A cysteine lies just past the end of a strand at this site on the leucyl aminopeptidase from Eubacteriales, with helices and loops around it. The binder is an 83-residue miniprotein. All structures and outcomes here are in silico predictions, based on a model's assessment of the interface, and none is measured.

Target sequence, possibly a single domain: MEDNRIIECIERAHYILSNLMAVKPGEEVLIAIDPQTDMRMANAMAAAALMCGAEYNVSMMPIRGKDKATIFPKTLELAMEACDVFVGMTTASGAAIYNNRLKELMNEKKLREVSICLRHIDNFTRGGALARTA

Starting binder: QDQLHILIDLGTEKIYIFGDEDDMLDLADELEEDGFDEEDFIFASIYLEELTEKNKEAVEDIVKMYSDFFEKYGDEEEIEEEE

In silico complex, binder last:
Amino acid sequence: MEDNRIIECIERAHYILSNLMAVKPGEEVLIAIDPQTDMRMANAMAAAALMCGAEYNVSMMPIRGKDKATIFPKTLELAMEACDVFVGMTTASGAAIYNNRLKELMNEKKLREVSICLRHIDNFTRGGALARTA
Amino acid sequence: QDQLHILIDLGTEKIYIFGDEDDMLDLADELEEDGFDEEDFIFASIYLEELTEKNKEAVEDIVKMYSDFFEKYGDEEEIEEEE
Repeated sequence: MEDNRIIECIERAHYILSNLMAVKPGEEVLIAIDPQTDMRMANAMAAAALMCGAEYNVSMMPIRGKDKATIFPKTLELAMEACDVFVGMTTASGAAIYNNRLKELMNEKKLREVSICLRHIDNFTRGGALARTA
Repeated sequence: QDQLHILIDLGTEKIYIFGDEDDMLDLADELEEDGFDEEDFIFASIYLEELTEKNKEAVEDIVKMYSDFFEKYGDEEEIEEEE
């Protein structure tokens, strides 16, 4: 591990899952990543799910092209059908929220979601890289 | 269907709230066309079949957290609402 900056992510990660997404004990939290995801942020979200008493699953999918219509592996889409909360942290497609299956499941009230497109940990921990460079 | 969609744009330090997901995604597309980086976005979507006090508090806290941060470190624009 190159540094300990995961510690800086924990408070916000826990706030997002506990308060914004209202994760409850026993719920299923599915965290989707790709090979370029900053694992300090992804592991902070997994730790936050654990802190909420939830079952977490971090699932890596391949990097997709630049098309905003994200195409997920079938196995990931099937896992989405079983989760209560989906956390999209893939980097190359922009935002997981453009995935059609995710939209269908949300419209059917079968899950709730948060998509965190952030590639820079400072954006996750402090509100934005621009705010830090002053 | 009652859904709440939140777009937090860290690049412009603005928070946008929508009842319709497509309106949120349309704004995100416009922001990217204007040169803002989608990589600075947080999208959160929940359904409000039953709005709980914890959900209401969390939304208010997120809005306040980013608004306080923007006030403390700059004189950037306040939160804009979309309808």

In the starting model, the binder's third strand pairs with the target from Glu113 to Cys117, and a binder helix lies on either side. Each design is made from, and compared with, the best so far, called the incumbent. Mutations are always in the binder.

## Design 1: positions 41 and 54

Phe41→Val/Lys54→Glu scores far below the starting binder, with no reliable pose. In the incumbent, Phe41 pairs its backbone with target Cys117, while Lys54 hydrogen-bonds to the backbone of target Ser18. Glutamate cannot donate that bond, a plausible cost, although valine may contribute too.

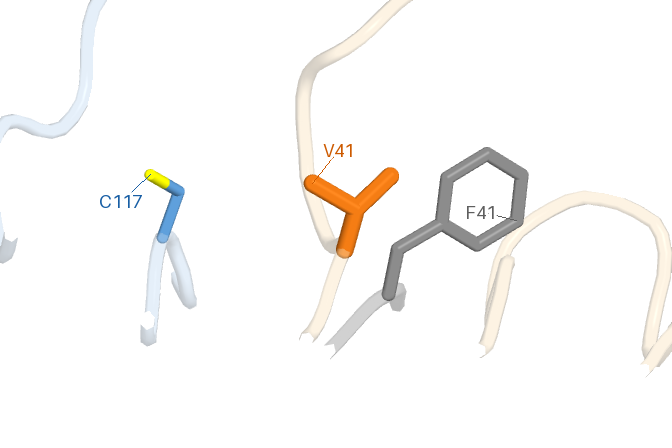
Phe41→Val near Cys117, with the old side chain gray, the new one orange and target residues blue. In every panel, a dashed line is a polar contact in that particular model; the description keeps to bonds found in a majority of the models.

## Design 2: positions 41 and 54

The predicted effect of Phe41→Gly/Lys54→Asp is strongly negative. Again no dependable pose emerges. Aspartate also lacks lysine's donor, and glycine may loosen the paired strand. Both positions change together each time, so neither can be singled out.

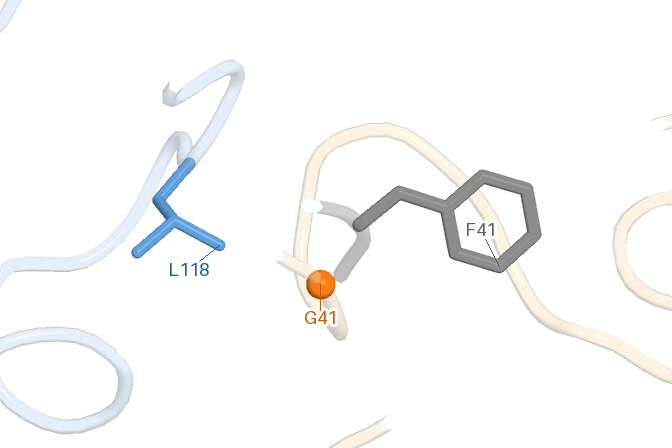
Phe41→Gly near target Leu118.

## Design 3: positions 3 and 21

Gln3→Ser/Glu21→Met ranks level with the incumbent and is not kept. The short serine loses glutamine's hydrogen bond to the backbone of target Met106. Methionine keeps contact with target Ile97 and adds Lys103 and Met106. Loss and gain may cancel, or both may be minor.

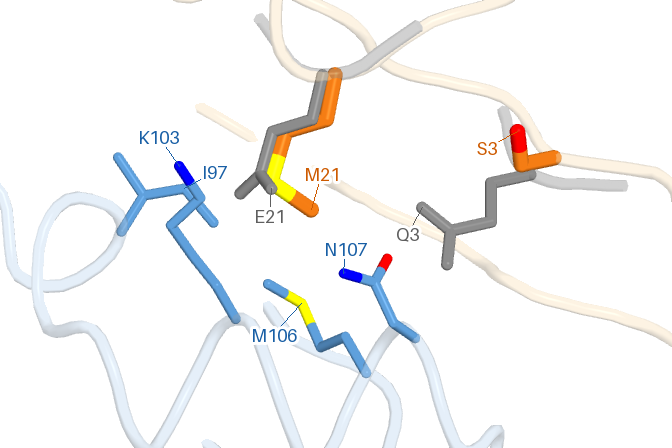
Gln3→Ser/Glu21→Met with target Ile97, Lys103 and Met106.

## Design 4: positions 13, 43, 44 and 49

Glu13→Ile/Phe43→His/Ala44→Arg/Glu49→Ser is expected to reduce affinity sharply, and its placement is uncertain. Phe43 normally rests against target Ala95, Ile97, Ser115 and Cys117, and Ala44 against Leu20 and Val114. Polar or charged groups probably suit these largely nonpolar patches poorly. The two glutamates had little contact to lose.

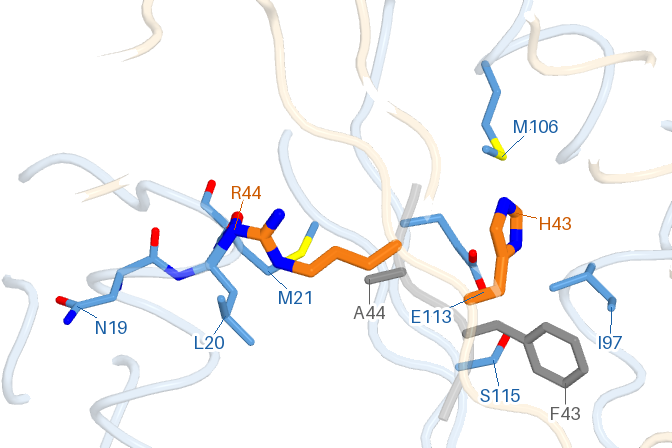
Phe43→His/Ala44→Arg with target Leu20, Ile97 and Ser115.

## Design 5: positions 21 and 47

Glu21→Trp/Tyr47→Asp leaves the ranking about the same, so the incumbent stays. Tryptophan extends from target Ile97 across Lys103, Met106 and Glu113, while aspartate trades tyrosine's packing on target Lys109 and Leu111 for Arg112. As with methionine, broader contact at position 21 comes with no net gain.

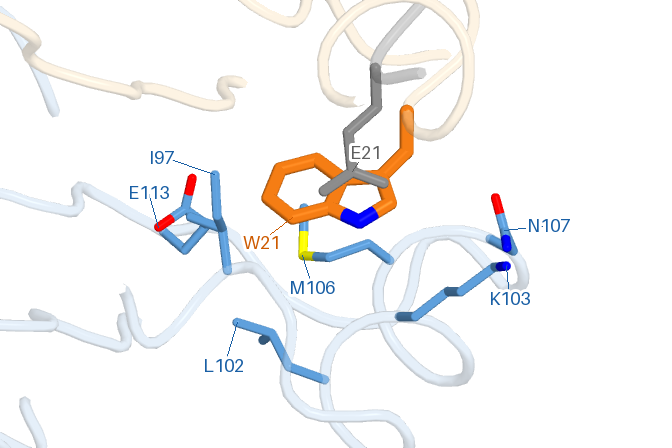
Glu21→Trp with target Ile97, Lys103, Met106 and Glu113.

## Design 6: positions 11 and 32

Gly11→Pro/Glu32→Gln ranks lower and yields no trustworthy pose. Neither original residue touches the target steadily, so the contacts offer no explanation. Proline might strain a loop that needs more backbone freedom.

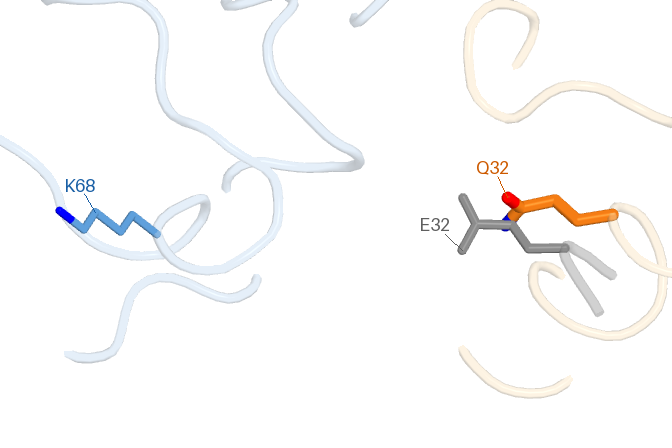
Glu32→Gln near target Lys68.

## Design 7: positions 32, 42, 61 and 62

Glu32→Phe/Ile42→Thr/Asp61→Pro/Ile62→Gln scores far below the incumbent, without a credible docked structure. Polar side chains replace the isoleucines that pack on target Leu118 and Leu20. Proline may also disrupt the helix where Asp61 meets target Tyr15. Any of these could be responsible.

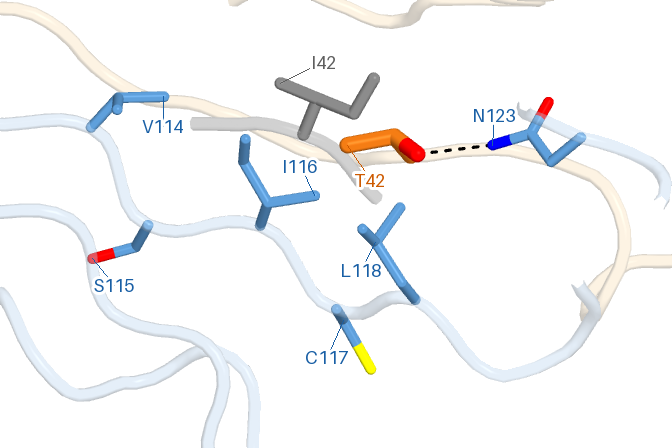
Ile42→Thr with target Ile116, Cys117 and Leu118.

## Design 8: positions 58 and 62

The predicted effect of Ala58→Ser/Ile62→Leu is neutral, and the starting binder remains the incumbent. The mutated positions lose their packing around target Asn19 and Leu20. New contacts may compensate: binder Glu50 forms a salt bridge with target Arg112, and binder Met65 meets target Tyr15.

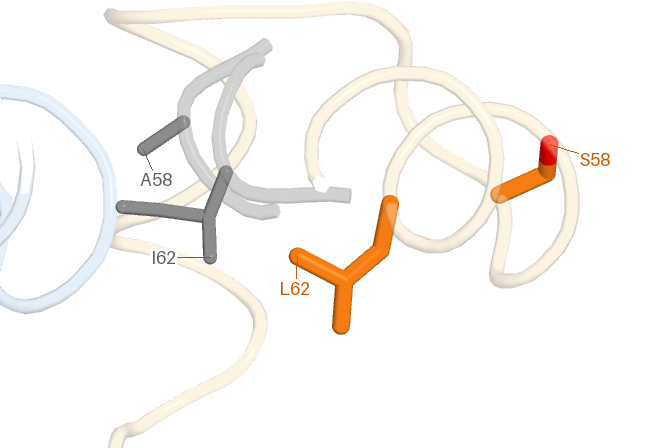
Ala58→Ser/Ile62→Leu, with the old binder laid onto the new pose and no target residue close enough to draw.

## Design 9: positions 25 and 45

Leu25→Ile/Ser45→Tyr ranks far lower, and no convincing pose is found. Leu25 sits on target Ile97 and Tyr98, while Ser45 lies against target Met106 and bonds to Glu113. Tyrosine may be too bulky for that space, though isoleucine's branching could also disturb the helix packing.

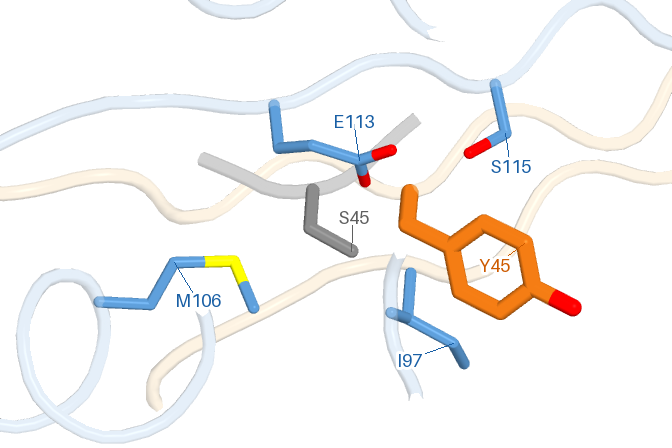
Ser45→Tyr with target Met106, Glu113 and Ser115.

## Design 10: positions 10 and 15

Leu10→Val/Ile15→Val scores above the starting binder and becomes the incumbent. The smaller loop residue keeps target Leu118 and Asn123 but releases Gly127 and Gly128, while position 15 stays off the interface. Binder Asn55 gains a hydrogen bond to the backbone of target Leu20, suggesting that the binder settles differently.

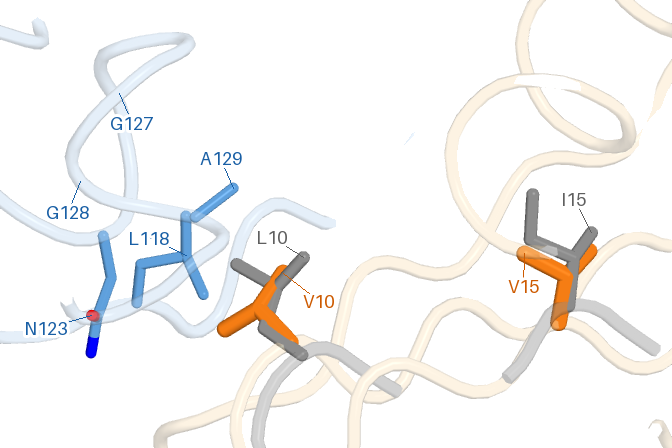
Leu10→Val/Ile15→Val with target Leu118, Asn123 and Gly128.

## Design 11: positions 34 and 66

Asp34→Glu/Tyr66→Asn is expected to enhance affinity and is carried forward. Neither position has a steady target contact in this design or its parent. The benefit may be indirect, since binder Glu13 now meets target Gly128 and Asn55 pairs its backbone with target Asn19.

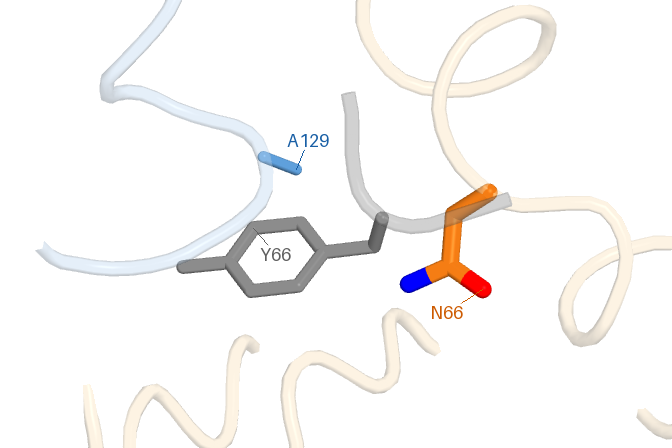
Tyr66→Asn near target Ala129.

## Design 12: positions 22 and 39

For Asp22→Glu/Glu39→Ser, the predicted effect is negative. Position 22, in the first helix, retains its salt bridge to target Lys103. Loop residue Ser39 still touches target Arg119 but cannot pair with its charge, making that lost salt bridge the likelier cause.

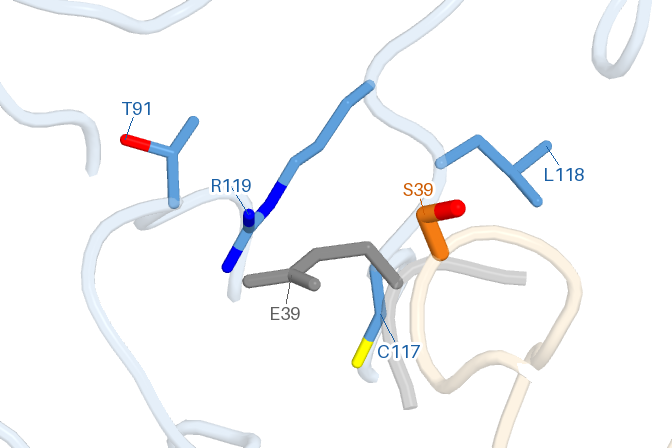
Glu39→Ser with target Cys117, Leu118 and Arg119.

## Design 13: positions 11 and 47

Gly11→Asp/Tyr47→Pro ranks higher and takes over as incumbent. At the strand's end, proline gives up tyrosine's hydrogen bonds to the target backbone but keeps its packing on Met106, Lys109, Leu111 and Arg112. Binder Ile46 and Glu50 also engage target Arg112. Proline may steady this stretch, although Asp11, which has no steady contact, could help through the fold.

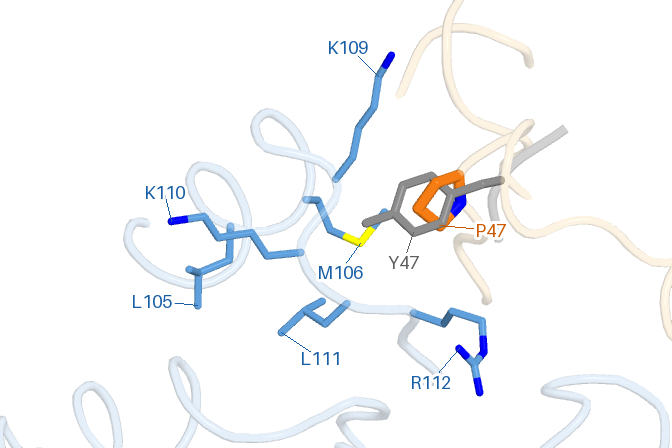
Tyr47→Pro with target Met106, Lys109, Leu111 and Arg112.

## Design 14: positions 3 and 44

Gln3→Arg/Ala44→Ile scores above the incumbent and replaces it. The longer arginine keeps the hydrogen bond to the backbone of target Met106 and reaches that of Leu111 too. Isoleucine packs against target Leu20 and Val114, which alanine only grazed in the parent. Better polar reach and nonpolar filling could both contribute.

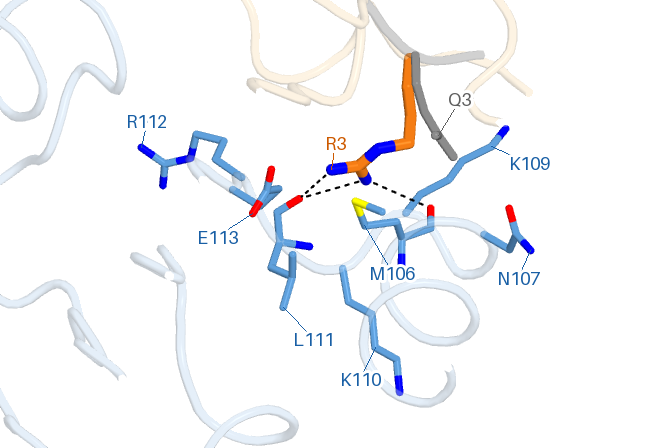
Gln3→Arg with target Met106, Lys110 and Leu111.

## Design 15: positions 3 and 43

Arg3→Gln/Phe43→Leu is expected to reduce affinity greatly. Glutamine drops the bond to target Leu111. Leucine preserves backbone pairing with target Ser115 but loses the ring's packing on Ile97, Ser115 and Cys117. Earlier incumbents carried Gln3, so the missing ring is the stronger suspect, though it is not tested alone.

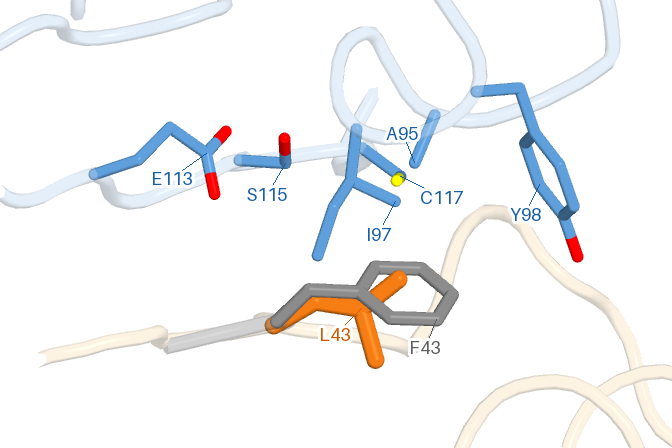
Phe43→Leu with target Ile97, Ser115 and Cys117.

## Design 16: positions 13, 38, 50 and 69

Glu13→Gly/Glu38→Ile/Glu50→Ser/Phe69→His has a positive predicted effect and is adopted. In the loop before the third strand, Ile38 packs on target Cys117, a nonpolar partner that glutamate hardly reached. Ser50 keeps contact with target Arg112 without the salt bridge, Gly13 only brushes target Gly128 and Ala129, and His69 makes no steady contact. Binder Asn66 also gains a backbone partner in target Ala129. No single mutation can take the credit.

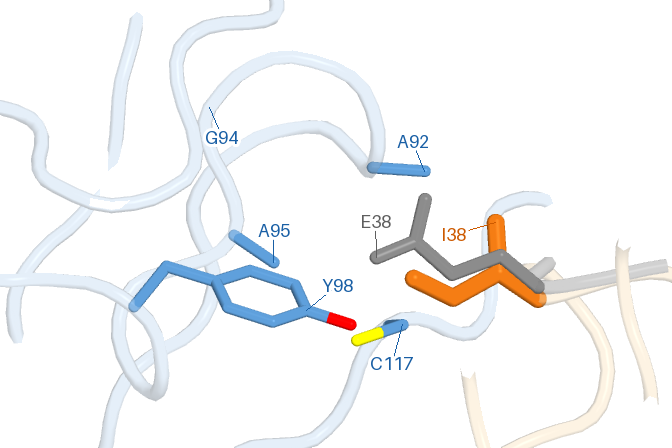
Glu38→Ile with target Ala95, Tyr98 and Cys117.

## Design 17: positions 1 and 9

Gln1→Met/Asp9→Val ranks below the incumbent. Met1 finds new packing on target Lys109 and Lys110, while Val9 stays out of contact. However, binder Phe41 loses its backbone bond to target Cys117, and Asp40 its bond to target Asn123. Loosening that end of the strand probably outweighs the added contact.

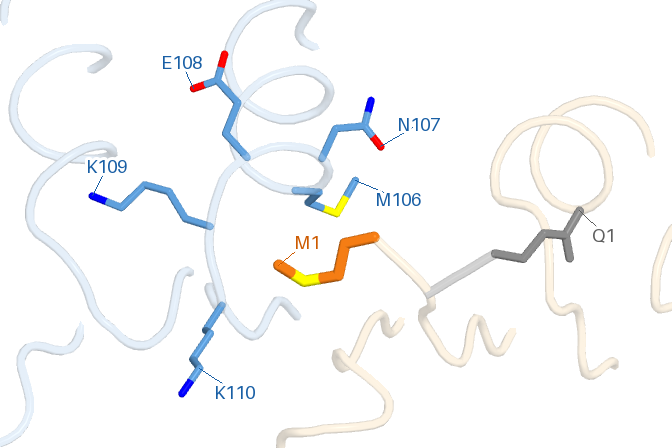
Gln1→Met near target Lys109 and Lys110, with the old binder laid onto the new pose.

## Design 18: positions 46 and 62

Ile46→Val/Ile62→Leu scores on a par with the incumbent and is not kept. Valine still packs on target Met21 and Arg112. Leucine retains target Leu20 and Ala129 but loses Leu130. Both positions appear to tolerate these modest nonpolar changes.

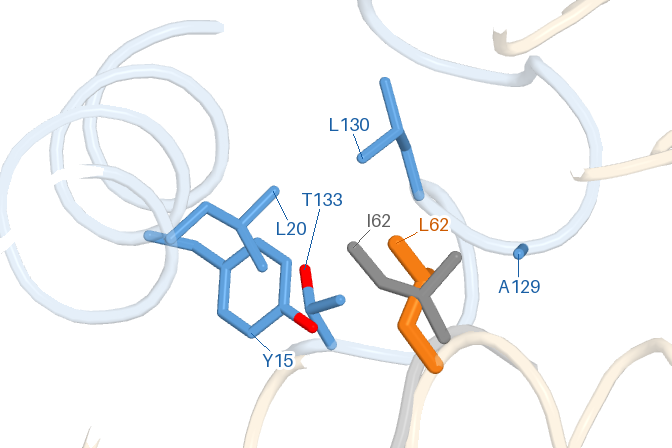
Ile62→Leu with target Leu20, Ala129 and Leu130.

## The resulting binder

Design 16 is the best overall, combining the mutations of designs 10, 11, 13, 14 and 16. It ranks far above the start, with a confidently predicted interface.

Final binder: QDRLHILIDVDTGKVYIFGDEDDMLDLADELEEEGFDIEDFIFISIPLESLTEKNKEAVEDIVKMNSDHFEKYGDEEEIEEEE

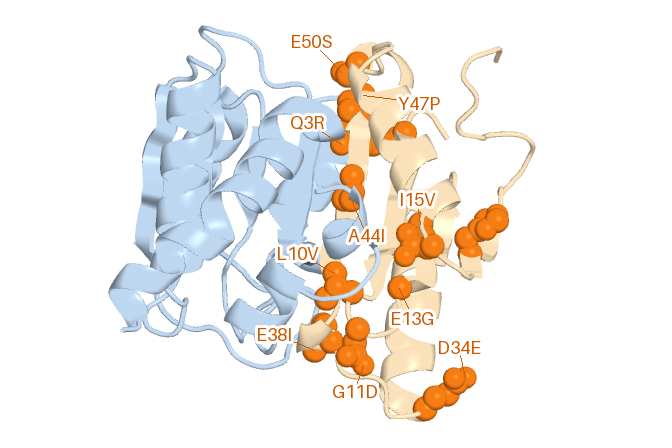
The final complex, with the target pale blue, the binder pale orange and side chains that differ from the start as orange spheres.

## What the target wants

The predictions favor a binder strand whose positions 41, 43 and 45 pair with the backbone of target Cys117, Ser115 and Glu113. Along it, they favor phenylalanine at 43 against target Ile97, a small residue at 45, and aliphatic side chains at 42, 44 and 46 facing target Leu118, Leu20 and Met21. Ile38 and Pro47 suit its ends, and binder Leu25 and Ile62 supply flanking nonpolar contact.

Around this core, the models favor long hydrogen-bond donors at binder positions 3 and 54, reaching the target backbone near Met106 and Ser18. They also favor acids at 22 and 39, opposite target Lys103 and Arg119.

Because every design changes several residues, the warnings are inferences. The predictions argue against replacing the ring at 43, putting polar groups at 42 or 44, adding bulk at 45, placing an acid at 54, removing the charge at 39, or gaining peripheral contact at the expense of strand pairing.